Engineer: A tryptophan sits among leucines and acidic residues in the helical site on our target, the exodeoxyribonuclease 7 small subunit from Actinomycetota. The binder is an antibody Fv.

Target: MSEESLSYEQARAELVAVVEKLEAGGATLEESLGLWERGEKLADTCQAWLDGARERLEKARAAEA

Starting design: VH: EVQLLESGGGLVQPGGSLRLSCAASGFTFSSNVMSWVRQAPGKGLEWVSSIIGRAGDTYYADSVKGRFTISRDNSKNTLYLQMNSLRAEDTAVYYCARFPFYPILDPSGGIVWGQGTTVTVSS VL: QAVLTQPASLSASPGASASLTCTLRSGISVSSRYIYWYQQKPGSPPQYLLRYSSDSKLQQGSGVPSRFSGSKDASANAGILLISGLQSEDEADYYCMISSFISMVFGGGTKLTVL

Folding the sequences together gives this model.
Amino acid sequence: MSEESLSYEQARAELVAVVEKLEAGGATLEESLGLWERGEKLADTCQAWLDGARERLEKARAAEA
Amino acid sequence: EVQLLESGGGLVQPGGSLRLSCAASGFTFSSNVMSWVRQAPGKGLEWVSSIIGRAGDTYYADSVKGRFTISRDNSKNTLYLQMNSLRAEDTAVYYCARFPFYPILDPSGGIVWGQGTTVTVSS
Amino acid sequence: QAVLTQPASLSASPGASASLTCTLRSGISVSSRYIYWYQQKPGSPPQYLLRYSSDSKLQQGSGVPSRFSGSKDASANAGILLISGLQSEDEADYYCMISSFISMVFGGGTKLTVL
Repeated sequence: MSEESLSYEQARAELVAVVEKLEAGGATLEESLGLWERGEKLADTCQAWLDGARERLEKARAAEA
Repeated sequence: EVQLLESGGGLVQPGGSLRLSCAASGFTFSSNVMSWVRQAPGKGLEWVSSIIGRAGDTYYADSVKGRFTISRDNSKNTLYLQMNSLRAEDTAVYYCARFPFYPILDPSGGIVWGQGTTVTVSS
Repeated sequence: QAVLTQPASLSASPGASASLTCTLRSGISVSSRYIYWYQQKPGSPPQYLLRYSSDSKLQQGSGVPSRFSGSKDASANAGILLISGLQSEDEADYYCMISSFISMVFGGGTKLTVL
């Protein structure tokens, strides 16, 4: 069974939402740490998508050489 | 381009006060952790203080709690460190540093340090 | 007891590789944790090199050559900065750091000499 994963756009939108909550303040320390940890995972997901796109572009460039 | 420029260092006697400034450009100030990090002569890096978010939550190293106050003025894009009750041990180069919450959201591209400003506490 | 321990100095030859270690204190695990690395040359501010948690979770700073990378030694509870193909310009002080949301802790730094 394939597991649903976030698209780049979904992960980025959720990451922006995490930042907005951290920027607003007023969360407890525990809540802020949880938000920050969630944001780290979302940022890793976004980076993985961008690395994959870069790899595809580099392969296309190398095939042309 | 993200740039940070510290100022306000100088020579001060023990027990004195100084206010450091860090002028920032190339990013929105509220989307970052802004920090002061110091380096005593011939020594390593020591985190001093951070200010986080629009609400301006502040955090301090134990060595400076109660004596130093970090603040910012978003309209001037400037970070401050008010240093009171200065001691010889506070002698250092003080760096302003910017840590975006998540670099991937930030087109200006990451962790940046200023050039530093020197504080000397001596009689 | 220091939270992060780095050897004070390390020497290596041009063209060789260097492994700079950053050992975490007992009670703080290197597992699943990002280790940040900074380079500092005399008279200059520190510069961000990279952060490393695993081979799939490595982020290099802008303009940092690919010969700078990271690893971990779990049995030693240590992060490692890897520098391959050493050049004379790599002679510098290197600091590791760990960060929580609310604080940062630096290692004491390693002076790398390229002979």

Analyst: Every structure and binding effect here, however believable, is computed rather than measured. Binder residues are marked HC or LC, for heavy or light chain, and are numbered sequentially along each chain. Unmarked residues are the target's.

Engineer: Take A to Q at HC position 55, with S to W at LC position 99. The alanine's backbone hydrogen-bonds to that of E23, while the serine has no consistent partner. What happens?

Analyst: The modelled interface deteriorates, so the starting design remains the incumbent, our best so far. The variant can't be placed reliably. Added bulk at either position might be responsible.

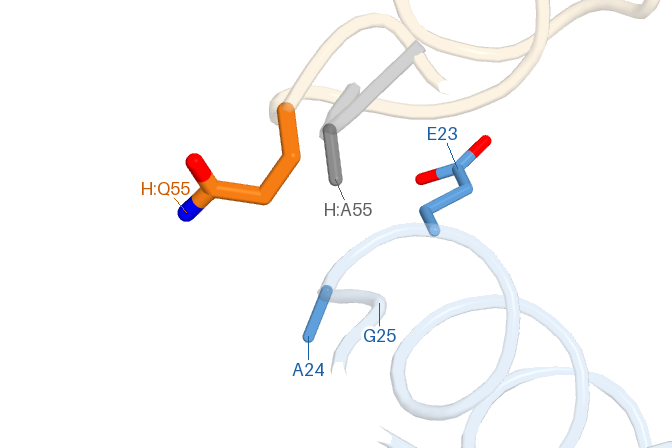
A to Q at HC position 55, with the old side chain gray, the new one orange, and target E23, A24 and G25 blue. Only one of the repeated predictions is pictured each time, with dashes for its possible hydrogen bonds; only those that persist from model to model count as bonds in the text.

Engineer: What about S to D at HC position 30, with R to K at LC position 51? The serine grazes E23, and the framework arginine forms a salt bridge with E40.

Analyst: That pair is expected to hurt, and its geometry is uncertain. Aspartate may repel E23, or lysine may reach E40 less well.

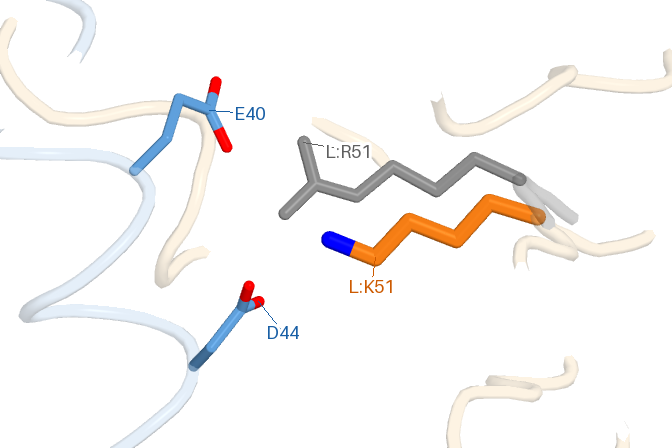
R to K at LC position 51, overlaid on the earlier pose beside E40 and D44.

Engineer: And S to H at HC position 30, beside E23, with I to H at HC position 104? That CDR-H3 isoleucine rests against A43, C46, Q47 and L50.

Analyst: It is computed to be unfavorable, with no dependable binding mode. Polar histidine probably suits that largely nonpolar patch poorly, though either mutation could contribute.

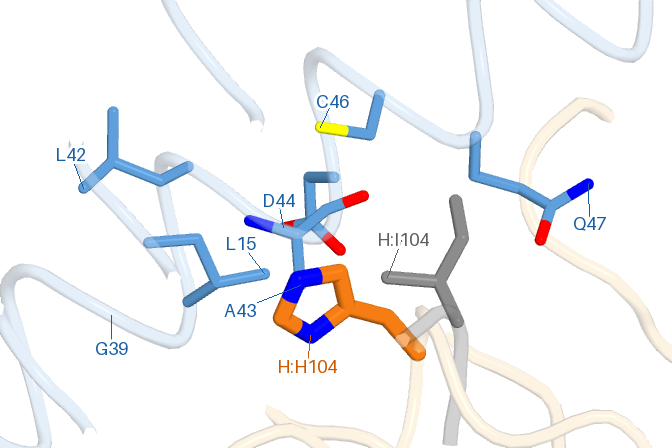
I to H at HC position 104, overlaid on the earlier pose near A43, C46 and Q47.

Engineer: Suppose the only mutation is I to M at HC position 104, facing the same patch.

Analyst: This is expected to be a weaker binder. Its contacts are unresolved, but methionine is also hydrophobic, so isoleucine's branched, less flexible shape may matter.

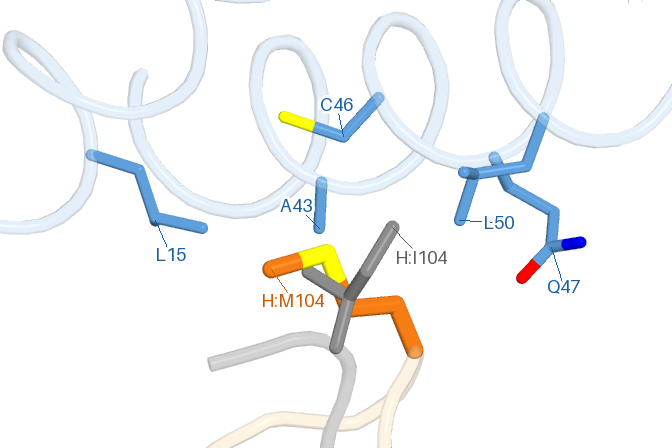
I to M at HC position 104, with L15, A43, C46, Q47 and L50.

Engineer: How about R to K at HC position 54, with S to R at LC position 99? The CDR-H2 arginine meets E23 through packing, a salt bridge and a backbone hydrogen bond. The CDR-L3 serine has no steady contact.

Analyst: The modelled interface improves greatly, making this the incumbent. HC K54 only brushes E23, and HC S31 loses a hydrogen bond to it, but LC R99 now lies against W36. Covering that ring may outweigh the losses, although the mutations aren't separated here.

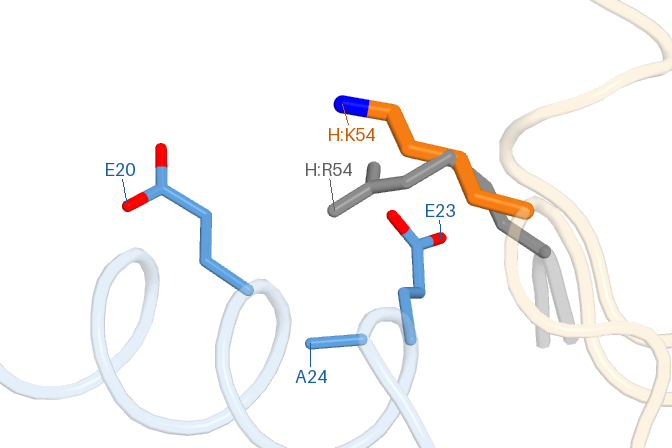
R to K at HC position 54, with E20, E23 and A24.

Engineer: Consider Y to K at LC position 34, with F to Q at LC position 101. The tyrosine touches and hydrogen-bonds to D44, and the phenylalanine covers L22, S32 and W36.

Analyst: Together they are predicted to be strongly deleterious. LC K34 forms salt bridges with E40 and D44, but LC K57 loses its own with D44. LC Q101 merely skims L29, L33 and W36, and HC F101 replaces HC Y102 against W36. New charge pairs apparently can't make up for disrupted aromatic packing.

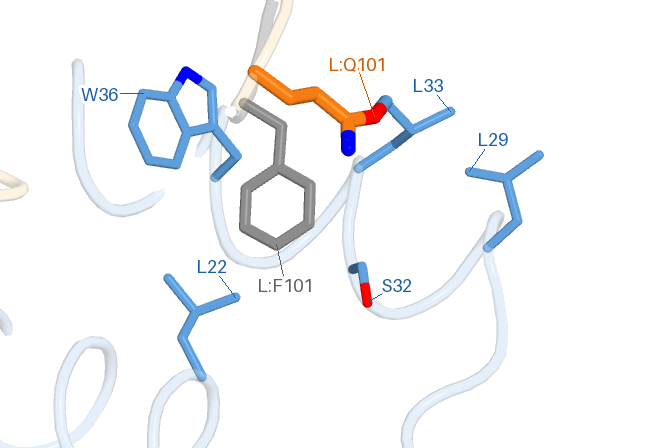
F to Q at LC position 101, with L22, L29, S32, L33 and W36.

Engineer: What of A to D at HC position 55, with Y to F at HC position 102? The alanine bonds to E23's backbone and touches A24. The tyrosine nestles among L15, V19, W36, G39, E40 and A43, hydrogen-bonding to W36's backbone.

Analyst: The variant is computed to be unfavorable. HC D55 loses the backbone bond and scarcely reaches A24. HC F102 gains V18 but loses A43 and the hydrogen bond. An aspartate near acidic E23 is a plausible cause.

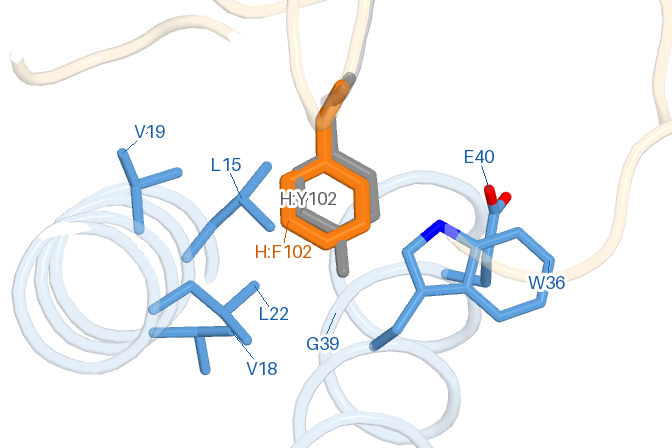
Y to F at HC position 102, with L15, V18, V19 and W36.

Engineer: And Y to D at HC position 102, in that same pocket, with L to V at HC position 105? The leucine contacts R12, L15 and V16.

Analyst: The modelled interface deteriorates sharply, and no trustworthy placement emerges. Burying a carboxylate is probably costly, and the shorter valine may sacrifice packing too.

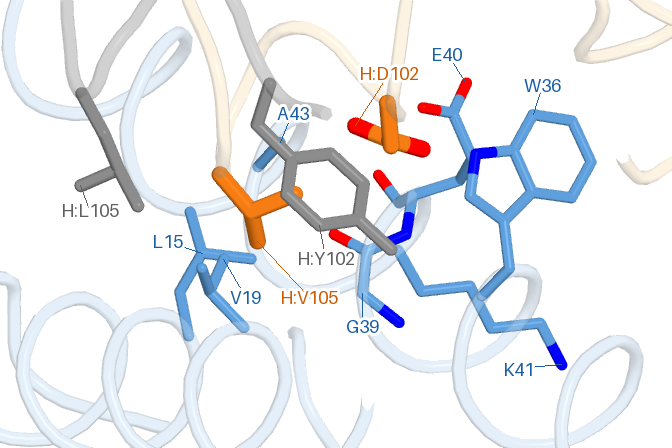
Y to D at HC position 102 and L to V at HC position 105, overlaid on the earlier pose near L15, V19 and W36.

Engineer: What if it's Y to E at HC position 102, with K to L at LC position 57? The tyrosine fills its pocket, and the CDR-L2 lysine lies against D44 in a salt bridge.

Analyst: A much weaker binder is expected, again without a reliable structure. Likely liabilities are the missing ring, an acid near E40 and the removal of a partner for D44.

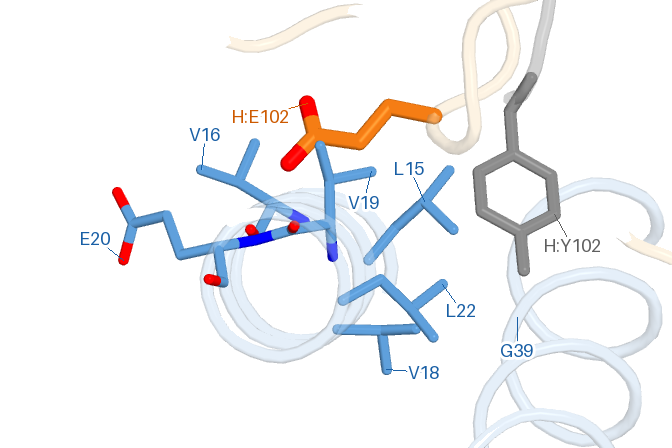
Y to E at HC position 102, overlaid on the earlier pose near L15, V19 and G39.

Engineer: Take I to L at HC position 52, with R to Q at LC position 99. The isoleucine just reaches L22, and the arginine leans on W36.

Analyst: These are expected to help, and both enter the incumbent. HC L52 lightly touches L22, E23 and G25, LC Q99 grazes W36, and HC G53 gains a backbone hydrogen bond to E23. Perhaps CDR-H2 settles better, but neither mutation can be credited alone.

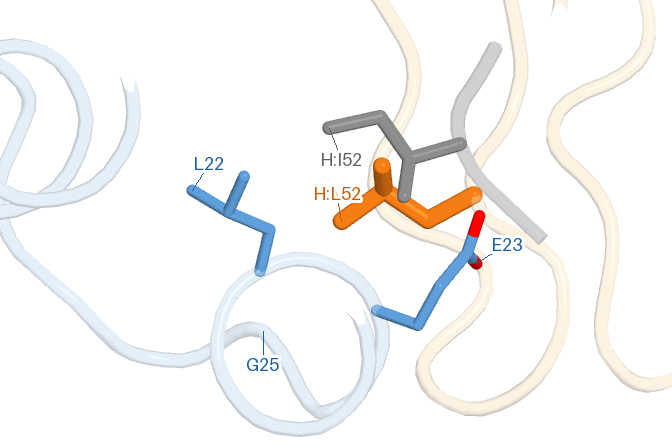
I to L at HC position 52, with L22, E23 and G25.

Engineer: What does K to R at HC position 54 do? The lysine has only glancing contact with E23.

Analyst: It is predicted to be neutral, so lysine stays. Arginine bonds to E23 through its backbone, suggesting the choice of basic side chain matters little. That hints that the earlier gain came from LC position 99.

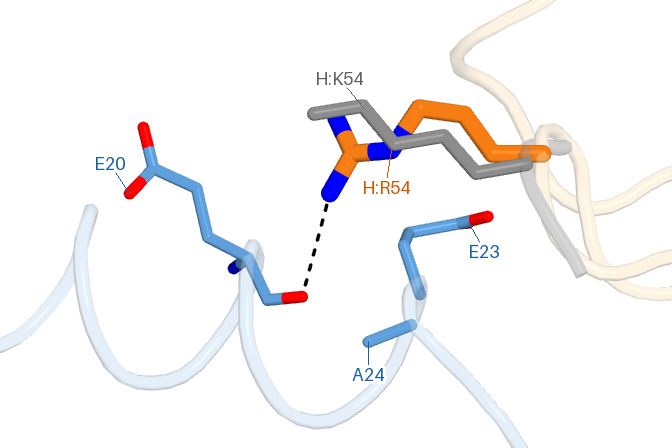
K to R at HC position 54, with E20, E23 and A24.

Engineer: And V to T at HC position 33, in CDR-H1? The valine's backbone hydrogen-bonds to E23.

Analyst: That is predicted to be beneficial, and it joins the incumbent. Threonine keeps the bond and adds another to E23, probably because it offers a hydroxyl on a valine-like shape. HC K54 also gains a backbone bond with E23, and HC A55 meets G25.

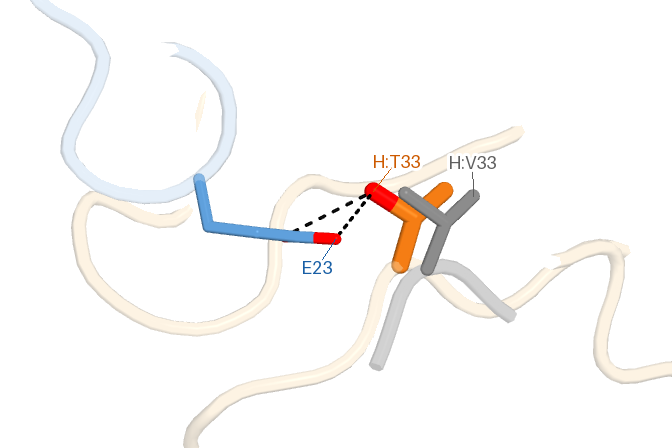
V to T at HC position 33, with E23.

Engineer: How does Y to F at HC position 102 fare alone? The tyrosine still fills its pocket and bonds to W36's backbone.

Analyst: It is computed to be about neutral, and tyrosine stays. Phenylalanine gives up the bond but adds V18 and L22, while LC S100 meets W36. The ring seems to matter more than the hydroxyl, which casts suspicion on HC D55 in the earlier pair.

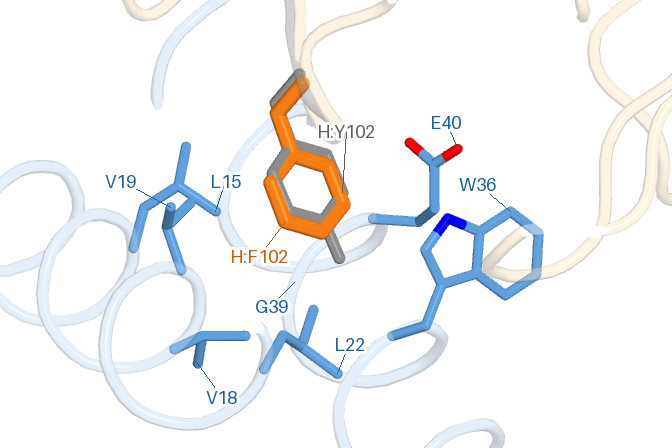
Y to F at HC position 102, with V18, V19, L22 and W36.

Engineer: Consider K to S at LC position 57, with L to N at LC position 58. The lysine pairs with D44, and the leucine skims Q47.

Analyst: They are expected to hurt. LC S57 hydrogen-bonds to Q47, LC N58 has no lasting contact, and HC Y102 loses A43. A neutral hydrogen bond probably doesn't replace the salt bridge.

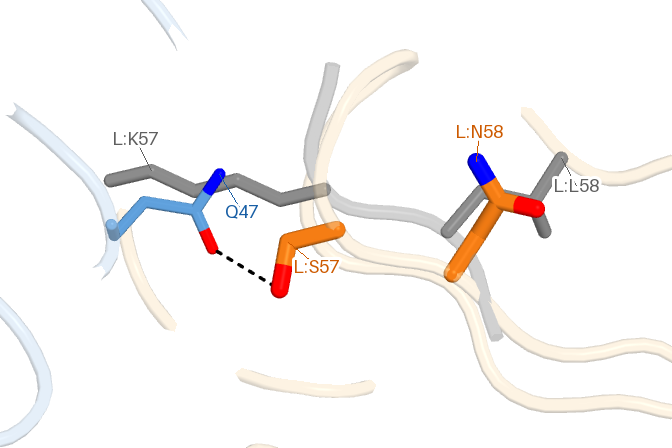
K to S at LC position 57 and L to N at LC position 58, near Q47, with the old binder overlaid on the new pose.

Engineer: What about I to S at HC position 104, where isoleucine covers A43, C46, Q47 and L50?

Analyst: That is computed to be highly unfavorable, with no credible pose. Small, polar serine presumably leaves the patch uncovered. Alongside histidine and methionine, it suggests that both hydrophobicity and shape count.

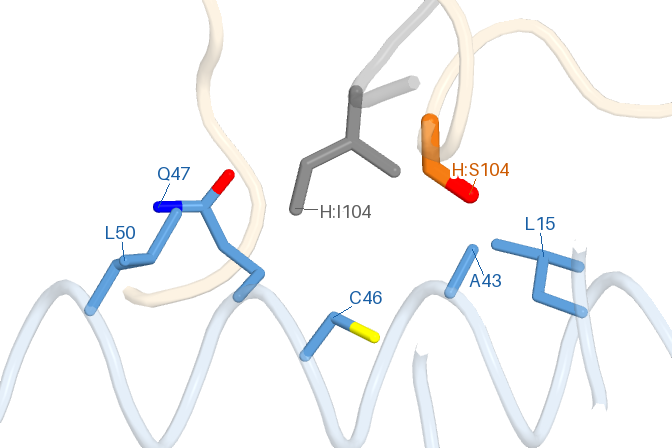
I to S at HC position 104, overlaid on the earlier pose near A43, C46, Q47 and L50.

Engineer: And F to L at HC position 101, with Y to F at HC position 102? The phenylalanine rests on L22 and E23, and the tyrosine occupies the pocket beside W36.

Analyst: The modelled interface deteriorates severely. HC L101 only brushes L22, E23, W36 and E40, while HC F102 stays in the pocket. HC T33 and HC K54 lose backbone bonds to E23, despite some new packing elsewhere. Since the tyrosine mutation alone is neutral, the leucine is the likely culprit.

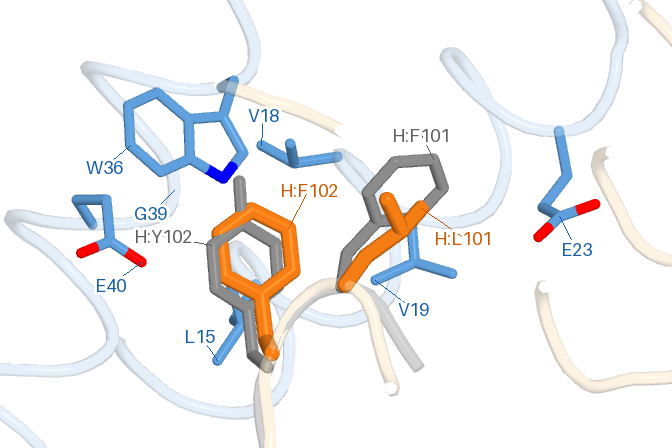
F to L at HC position 101 and Y to F at HC position 102, with V19, E23, W36 and E40.

Engineer: What happens with R to Y at LC position 51, the arginine paired with E40?

Analyst: It is predicted to be deleterious. Tyrosine hydrogen-bonds to Q47 instead. HC Y102 loses A43, HC F101 gains V19, and LC F101 trades L22 for L33. With the earlier lysine variant, this suggests E40 prefers arginine's charge and reach.

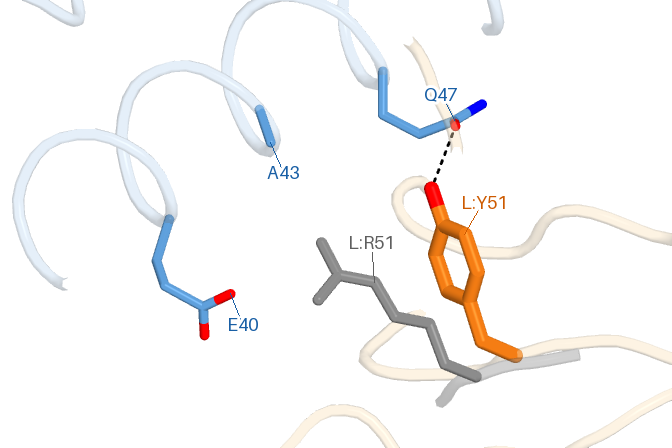
R to Y at LC position 51, with E40, A43 and Q47.

Engineer: Which design comes out best overall?

Analyst: The incumbent carrying HC T33, HC L52, HC K54 and LC Q99. Its interface is confidently modelled, and it is expected to be a much stronger binder than the start.

Final design: VH: EVQLLESGGGLVQPGGSLRLSCAASGFTFSSNTMSWVRQAPGKGLEWVSSILGKAGDTYYADSVKGRFTISRDNSKNTLYLQMNSLRAEDTAVYYCARFPFYPILDPSGGIVWGQGTTVTVSS VL: QAVLTQPASLSASPGASASLTCTLRSGISVSSRYIYWYQQKPGSPPQYLLRYSSDSKLQQGSGVPSRFSGSKDASANAGILLISGLQSEDEADYYCMIQSFISMVFGGGTKLTVL

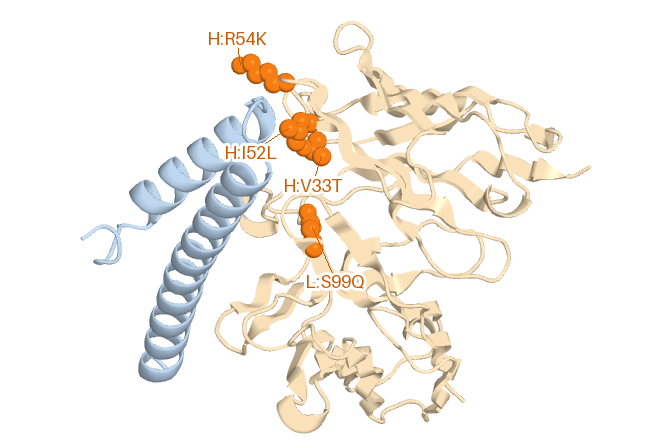
The final complex, with the target pale blue, the binder pale orange, and side chains that differ from the start as orange spheres.

Engineer: So what does this target want from a binder?

Analyst: The predictions favor a hydrophobic CDR-H3, with phenylalanine at HC position 101, tyrosine or phenylalanine at 102, and isoleucine at 104. Around it, they favor hydrogen bonds to E23 from HC T33 and the CDR-H2 backbone, plus LC R51 and LC K57 opposite E40 and D44. HC A55, HC L105, LC Y34 and LC F101 also look worth keeping, though, as with LC K57, the evidence comes from paired mutations. They disfavor acids in the pocket beside W36 or next to E23, polar replacements for the hydrophobic anchors, and trading salt bridges for neutral hydrogen bonds.